The target is a thioredoxin from Mycoplasmatota: MLKELNKEQVLQEIQTGKPKLLVFYAQWCGPCRMYKSSLEEIASKDGLDVLRVDIDAHKEFAGEAGVQSIPFSQVYNNGKLVKQFTGFKPYEVLKQDVQEILK

The starting binder is a nanobody of 121 residues: QWQLVESGGGLVQAGGSLRLSCTASGFTSDIEMFGWYRQTAGNEREWVAWILIDGSADYADSVKGRFTISRDNAKNTVYLQMNSLKPEDTAVYYCAAWALNYDYFQVSFYWGQGTPVTVSS

Computed backbone of the complex, before any changes:
């Protein structure tokens, strides 16, 4: 399921060591709205924990994370950032890009 | 090829007013959001205001009631009307924009070059 979080909640989720997909977005962002469907699908079909951060509500955190394009995705495993990318991905592409952490 | 060009900065006495402008050119799509940021020496840039394409706007608490952001979508231009200026408003003011990039699958953030504003006491 998709969780709407602030910085402290994101850090707590990452500290569990479980696979996480962290996504920075904005409500006015068209590609971000398209991406939400893919995120819902990978959360429901593959059980991936998806964490979402609204950059307008969390400007300092977005700045610290270096967000320059949205949607912006960071993949965490074992408490560490292992991959990041920008832009919308359809579900099938997203799944391939994160397949190694789904096992 | 894209540009964000600010103008309207300068020297002004406390209590005075300035109007900043920023014109976007060379973008292939509409600007989703224009923003104004400001920076004093030795500090990070701080957000001042933003305005969406539909005219919805928001402001930092330090400028609410004194500054007004507006945009002219036909001219691809954003304005910042700064009234009741204080010495602490002295900074370099940067225009910023979030725009769809060429592949239309993301929105990217762009900075202008900055226009200095000095408010004397």
């Amino acid at each position: 399921m998709l969780k709407e979080l602030n910085k402290e909640q994101v850090l707590q989720e990452i500290q569990t060591g479980k696979p996480k997909l962290l996504v920075f977005y904005a409500q006015w962002c068209g590609p971000c709205r398209m991406y939400k469907s893919s995120l819902e699908e990978i959360a429901s079909k593959d059980g991936l924990d998806v964490l979402r951060v609204d950059i307008d509500a969390h400007k300092e955190f977005a700045g610290e994370a270096g967000v320059q394009s949205i949607p912006f995705s960071q993949v965490y495993n074992n408490g560490k950032l292992v991959k990041q990318f920008t832009g919308f991905k359809p579900y099938e592409v997203l799944k391939q890009d994160v397949q190694e952490i789904l096992k | 090829q894209w540009q964000l060009v600010e103008s309207g900065g300068g020297l002004v006495q406390a209590g005075g007013s300035l109007r900043l402008s920023c014109t976007a050119s060379g973008f292939t799509s509409d600007i989703e959001m224009f923003g104004w940021y400001r920076q004093t020496a030795g500090n990070e840039r701080e957000w001042v205001a933003w305005i969406l394409i539909d005219g919805s706007a928001d402001y930092a608490d330090s400028v609410k009631g004194r500054f007004t952001i507006s945009r002219d979508n036909a001219k691809n231009t954003v304005y910042l009307q700064m009234n009741s200026l204080k010495p602490e408003d002295t900074a370099v003011y940067y225009c910023a924009a979030w725009a769809l990039n060429y592949d239309y699958f993301q929105v990217s953030f762009y900075w202008g070059q900055g226009t200095p504003v000095t408010v004397s006491s």

The site is mostly loops. Target W28, C29 and P31 lie at the redox motif, alongside the target segments V67 to P71 and T86 to F88, and a flank formed by I55, D56 and K59. Numbering runs sequentially along each chain, with no antibody scheme. Nothing here is measured; every structure and outcome is a computed prediction.

The binder surrounds target W28 with E32 and M33 from CDR1, L52 from CDR2, and W98 and V107 from CDR3. Binder F105, V107 and L109's starting counterpart, F109, form backbone hydrogen bonds with target F88, I70 and Q68, respectively, while framework W47 rests against target K59. Each variant changes the binder, building on the running best.

The first change is F109R. Besides its backbone bond, F109 leans against target Q68. Following F109R, the binder is predicted to bind far more strongly. The arginine gives up that packing, keeps the backbone bond and adds a hydrogen bond to the backbone of target V67. A long side chain donating to an available carbonyl probably explains the gain. This variant becomes the running best.

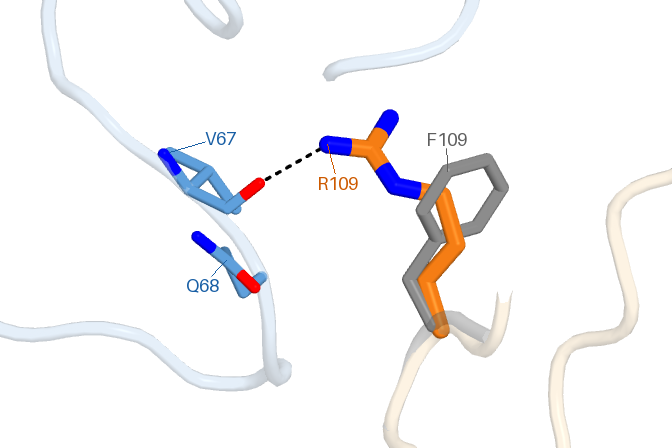
F109R beside target V67 and Q68, with the old side chain gray, the new one orange and target residues blue. Each close-up shows one of several predicted models, with close polar atoms joined by dashes; the text goes by what most predictions agree on, which may be fewer bonds.

Next is Q106S+V107Y. Binder Q106 hydrogen-bonds to target S69 and T86, and V107 nestles against target W28, C29 and P31. The predicted affinity, set against the running best, comes out far behind. Y107 keeps the valine's contacts, but S106 only grazes the target, and new packing by binder Y104 and F105 does not compensate. Either the shortened side chain at 106 or the bulk at 107 could be responsible.

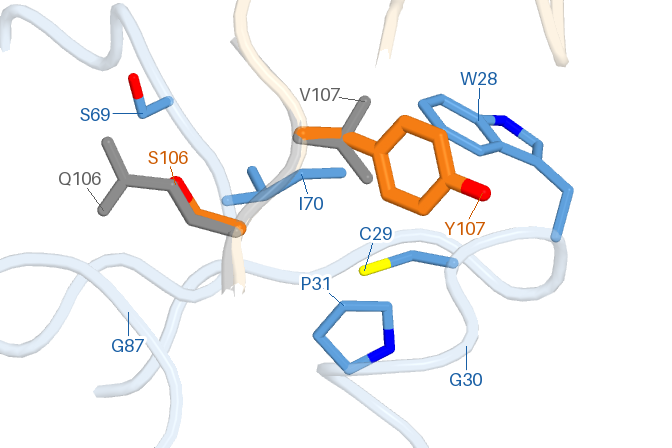
Q106S+V107Y with target W28, C29, P31, S69, I70 and G87.

In W98V+V107T, the binder exchanges the same valine and a tryptophan that spans target W28, I55, Q68, S69 and I70. Relative to the running best, this variant is expected to bind far worse. It has no reliable modelled placement, so new contacts cannot be read. Both changes reduce nonpolar surface at the center of the interface, a plausible cost.

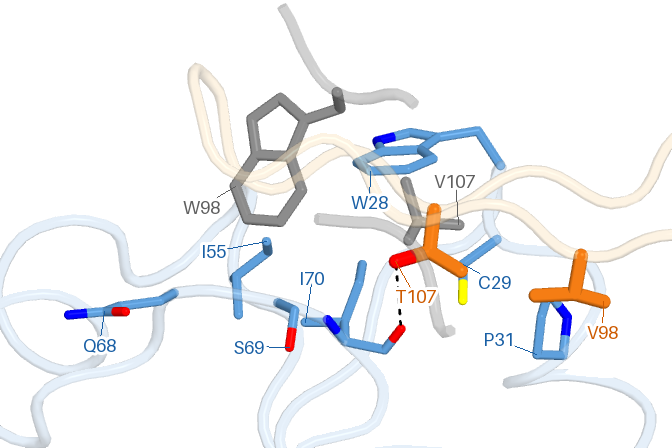
W98V+V107T among target W28, C29, P31, I55 and Q68 to I70.

W98A+S108Y replaces that broadly packed tryptophan and a serine that hydrogen-bonds to target S69. The computed effect on the binder's hold is a loosening. A98 reaches only target W28, and Y108 lies against target Q68 and S69. The binder shifts: its Y37 gains a hydrogen bond to target D56, its E44 approaches the like-charged target E60, and it loses the E32 and W47 packing and the R109 bond to target V67. The shift may account for the decline, though neither change is isolated.

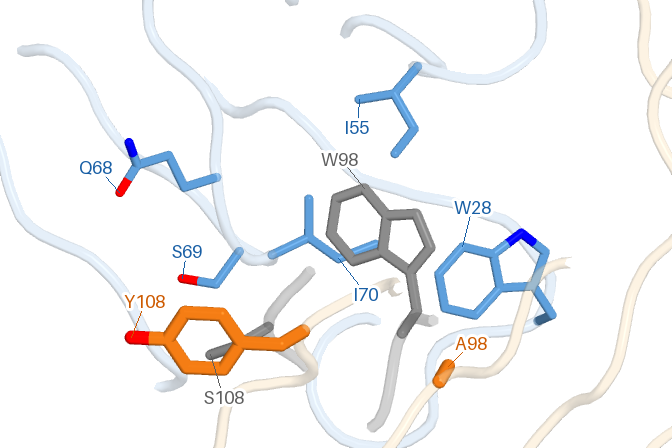
W98A+S108Y with target W28, I55, Q68, S69 and I70.

Now take L52A+R109H. Binder L52 touches target W28, and R109 bonds to the backbone of target V67 and Q68. Here the prediction is that binding is sharply down. No dependable pose emerges. Alanine may leave target W28 less covered, and histidine may lack the arginine's reach, but their shares are unknown.

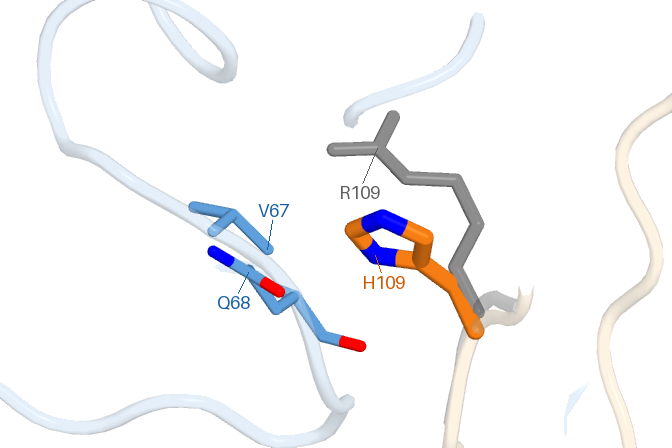
R109H near target V67 and Q68, with the variant laid onto the earlier design's pose.

W98T alters only the tryptophan lying between target W28, I55 and the Q68 to I70 stretch. Following this change, the binder is predicted to bind much more weakly, and its position is uncertain. Because the change stands alone, it shows that position 98 matters. A short, polar, branched side chain probably cannot fill the space the indole occupies.

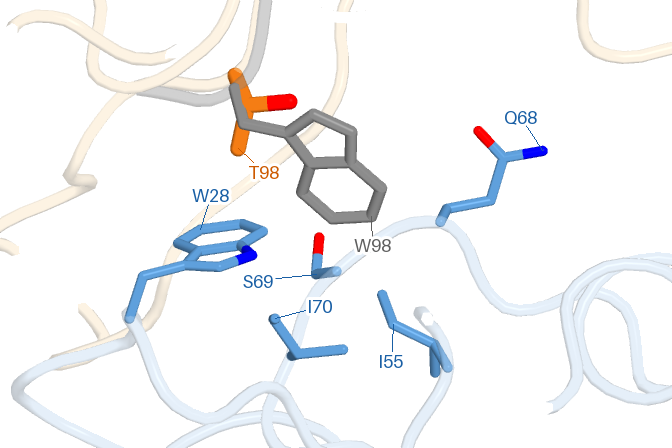
W98T with target W28, I55 and Q68 to I70.

F105G+Q106L changes two neighbors: F105 packs against target F88, and Q106 bonds to target S69 and T86. The modelled affinity comes out behind that of the running best. G105 retains just the backbone bond to target F88, while L106 contacts target S69 and G87 without hydrogen bonds. The lost ring, the lost polar bonds or their combination could explain this.

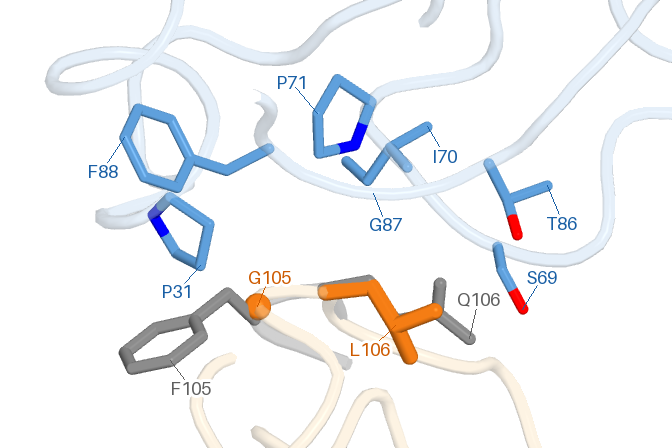
F105G+Q106L beside target P31, S69 to P71 and T86 to F88.

F105G by itself removes the ring that meets target F88. Relative to the running best, it is expected to bind about the same, and it is not carried forward. The backbone bond to target F88 survives, so the ring seems dispensable here. This points to Q106L, alone or in combination with the glycine, as the cost in the previous variant.

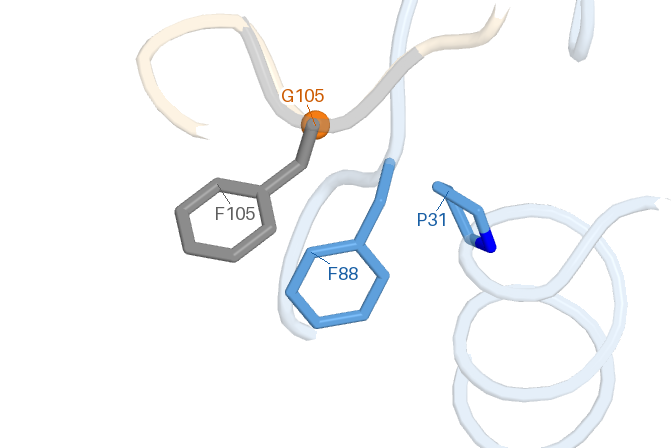
F105G with target P31 and F88.

L100R+R109Y replaces a leucine resting on target P31 and the arginine bonded to target V67. Carrying both, the binder forms a predicted interaction far weaker than that of the running best. It cannot be placed with confidence. A charge may suit the nonpolar proline poorly, and tyrosine may not reproduce the arginine's bond, but no contacts confirm either idea.

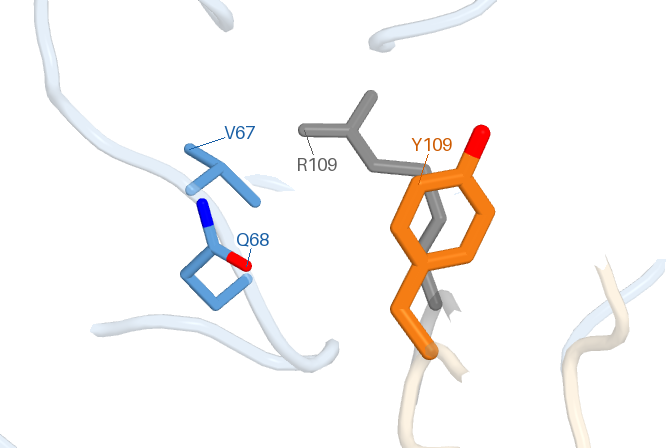
R109Y beside target V67 and Q68.

In W50H+W98I, binder W50 only brushes target D56 and K59, whereas W98 packs widely around target W28 and I70. The computed hold on the target is much looser, with no trustworthy pose. Given the W98T result, another side chain branched at its beta carbon is a likely problem at 98, although W50H may contribute.

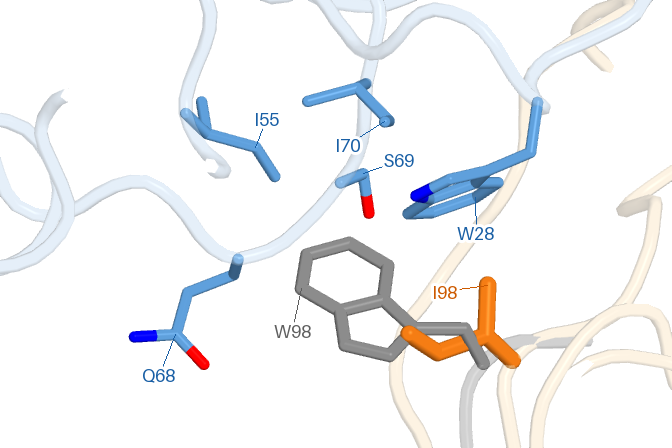
W98I among target W28, I55 and Q68 to I70.

L100N+R109T puts small polar residues in place of the leucine on target P31 and the arginine at target V67 and Q68. The call is that predicted binding is far down. The binding geometry is unresolved. Losing nonpolar cover on the proline and reach at 109 could both matter, and the pair does not separate them.

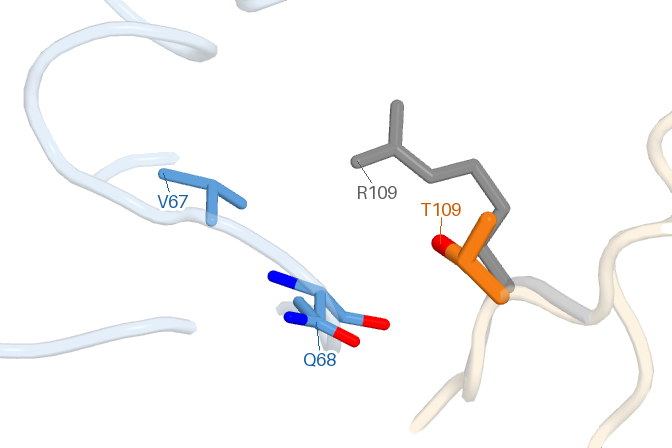
R109T near target V67 and Q68, with the variant superimposed on the earlier design's pose.

Q106Y exchanges the glutamine that bridges target S69 and T86. With this change, the binder is predicted to bind more weakly. The tyrosine lies against target S69, T86 and G87 but makes neither hydrogen bond. Packing by a rigid ring apparently does not repay their loss.

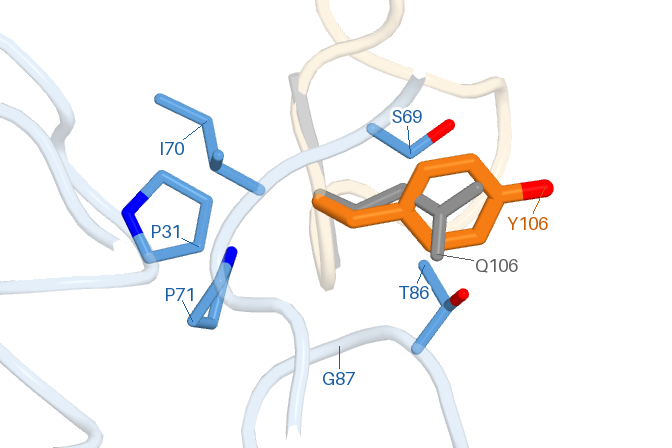
Q106Y with target P31, S69 to P71, T86 and G87.

S108F replaces the small serine bonded to target S69. Its computed affinity, set against the running best, falls far behind, and no reliable arrangement is found. Phenylalanine cannot make the serine's hydrogen bond, and its stiff ring may be hard to accommodate beside this loop. The running best still carries F109R alone.

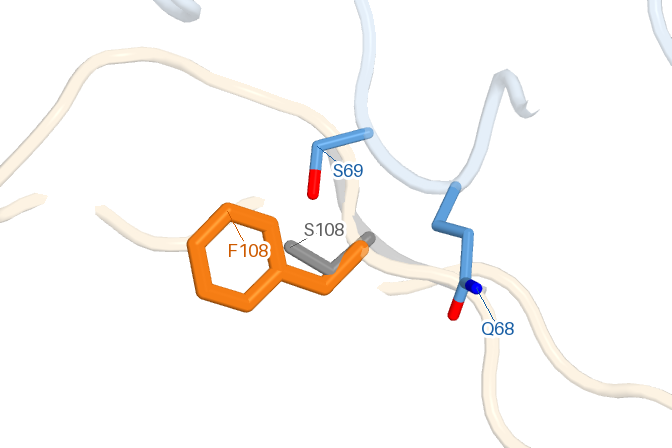
S108F beside target Q68 and S69, with the variant laid onto the earlier design's pose.

Consider M33K+R109L. Binder M33 touches target W28, and R109 donates its hydrogen bond to target V67. Relative to the running best, this variant is expected to bind better. K33 keeps the contact with target W28 and adds a salt bridge to target D56. L109 loses the bond to target V67 but packs against target Q68 and preserves the backbone pairing there. The salt bridge and the leucine packing may both help, and arginine is evidently not essential at 109. Both changes are carried forward.

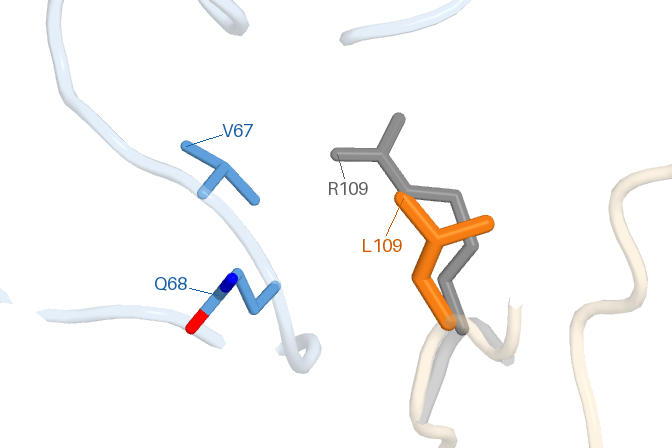
R109L with target V67 and Q68.

Q106L, made on this new background, again replaces the glutamine bonded to target S69 and T86. The modelled hold is neither appreciably tighter nor looser. L106 fits against target S69, T86 and G87, and binder F105 gains contact with target M34. That packing may offset the lost hydrogen bonds, which would fit the poorer result when the F105 ring is also absent. The running best keeps Q106.

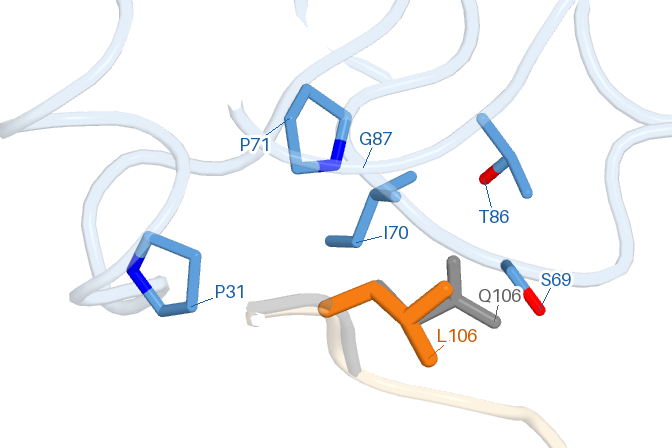
Q106L among target P31, S69 to P71, T86 and G87.

K33E+S108R reverses the charge of the lysine that touches target W28 and pairs with target D56, and replaces the serine bonded to target S69. Carrying these, the binder forms a predicted interaction stronger than that of the running best. E33 still meets target W28 and now forms a salt bridge with target K59, despite lying near the like-charged D56. Binder W50 settles against target D56 and K59 and hydrogen-bonds to the D56 backbone, while R108 only skims target Q68 and S69. The gain plausibly arises around E33 and W50, although neither change is tested alone. This variant becomes the running best.

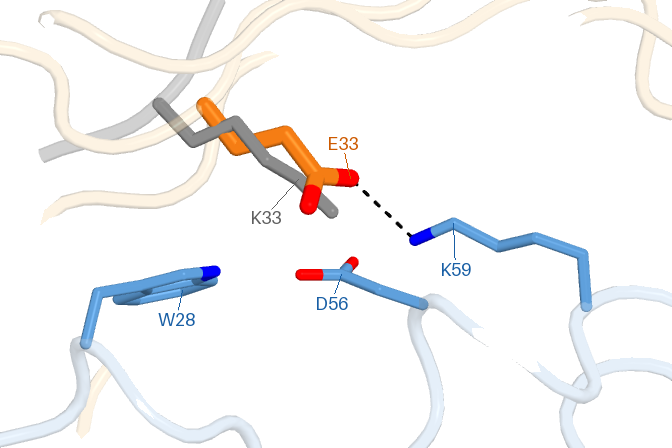
K33E with target W28, D56 and K59.

W98M+Q106L replaces the tryptophan spanning target W28, I55 and Q68 to I70, along with the glutamine bonded to target S69 and T86. Here predicted binding is roughly flat, and the running best stays. M98 keeps contact with target W28, I55 and I70, and L106 lies on target S69, T86 and G87. Binder F105 loses its backbone bond to target F88 but gains packing with target P31 and M34, while V107 trades packing on target P31 for I70. A long, flexible, nonpolar methionine probably preserves the most useful part of the tryptophan's contact.

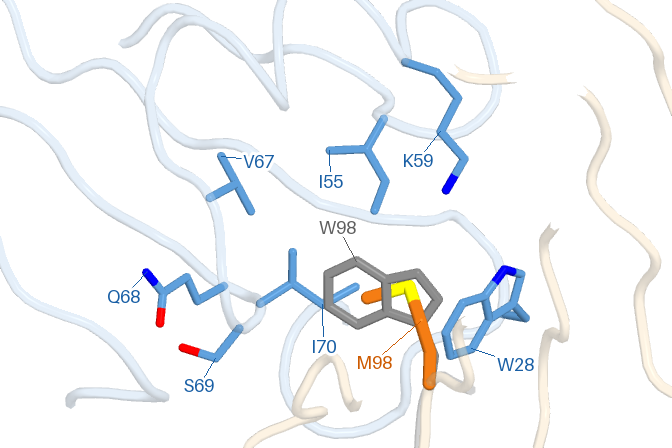
W98M among target W28, I55, K59 and V67 to I70.

The best design overall carries M33E+S108R+F109L relative to the start, and it is predicted to bind far better, with a confidently modelled interface: QWQLVESGGGLVQAGGSLRLSCTASGFTSDIEEFGWYRQTAGNEREWVAWILIDGSADYADSVKGRFTISRDNAKNTVYLQMNSLKPEDTAVYYCAAWALNYDYFQVRLYWGQGTPVTVSS

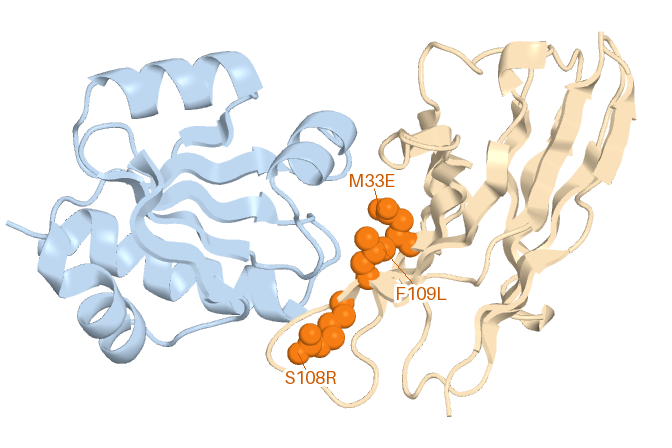
The whole final complex, with the target pale blue, the binder pale orange and side chains that differ from the start as orange spheres.

The predictions favor a binder that encloses target W28 with positions 32, 33, 52, 98 and 107, and pairs its CDR3 backbone with target Q68, I70 and F88. Position 98 needs a large or long nonpolar side chain: tryptophan, or methionine in the company of L106. Nonpolar L52, L100 and V107 are worth keeping, though the evidence comes only from paired changes. At 33, either charge can find a partner, lysine with target D56 or glutamate with target K59, the latter accompanied by closer contact from binder W50. At 109, the favored designs use arginine for a hydrogen bond or leucine for packing. Position 106 accepts glutamine, or leucine with F105 present, and 108 accepts serine or, alongside E33, arginine.

The predictions disfavor short or beta-branched residues at 98, aromatic rings at 106 and 108, and removing the F105 ring and the Q106 hydrogen bonds together.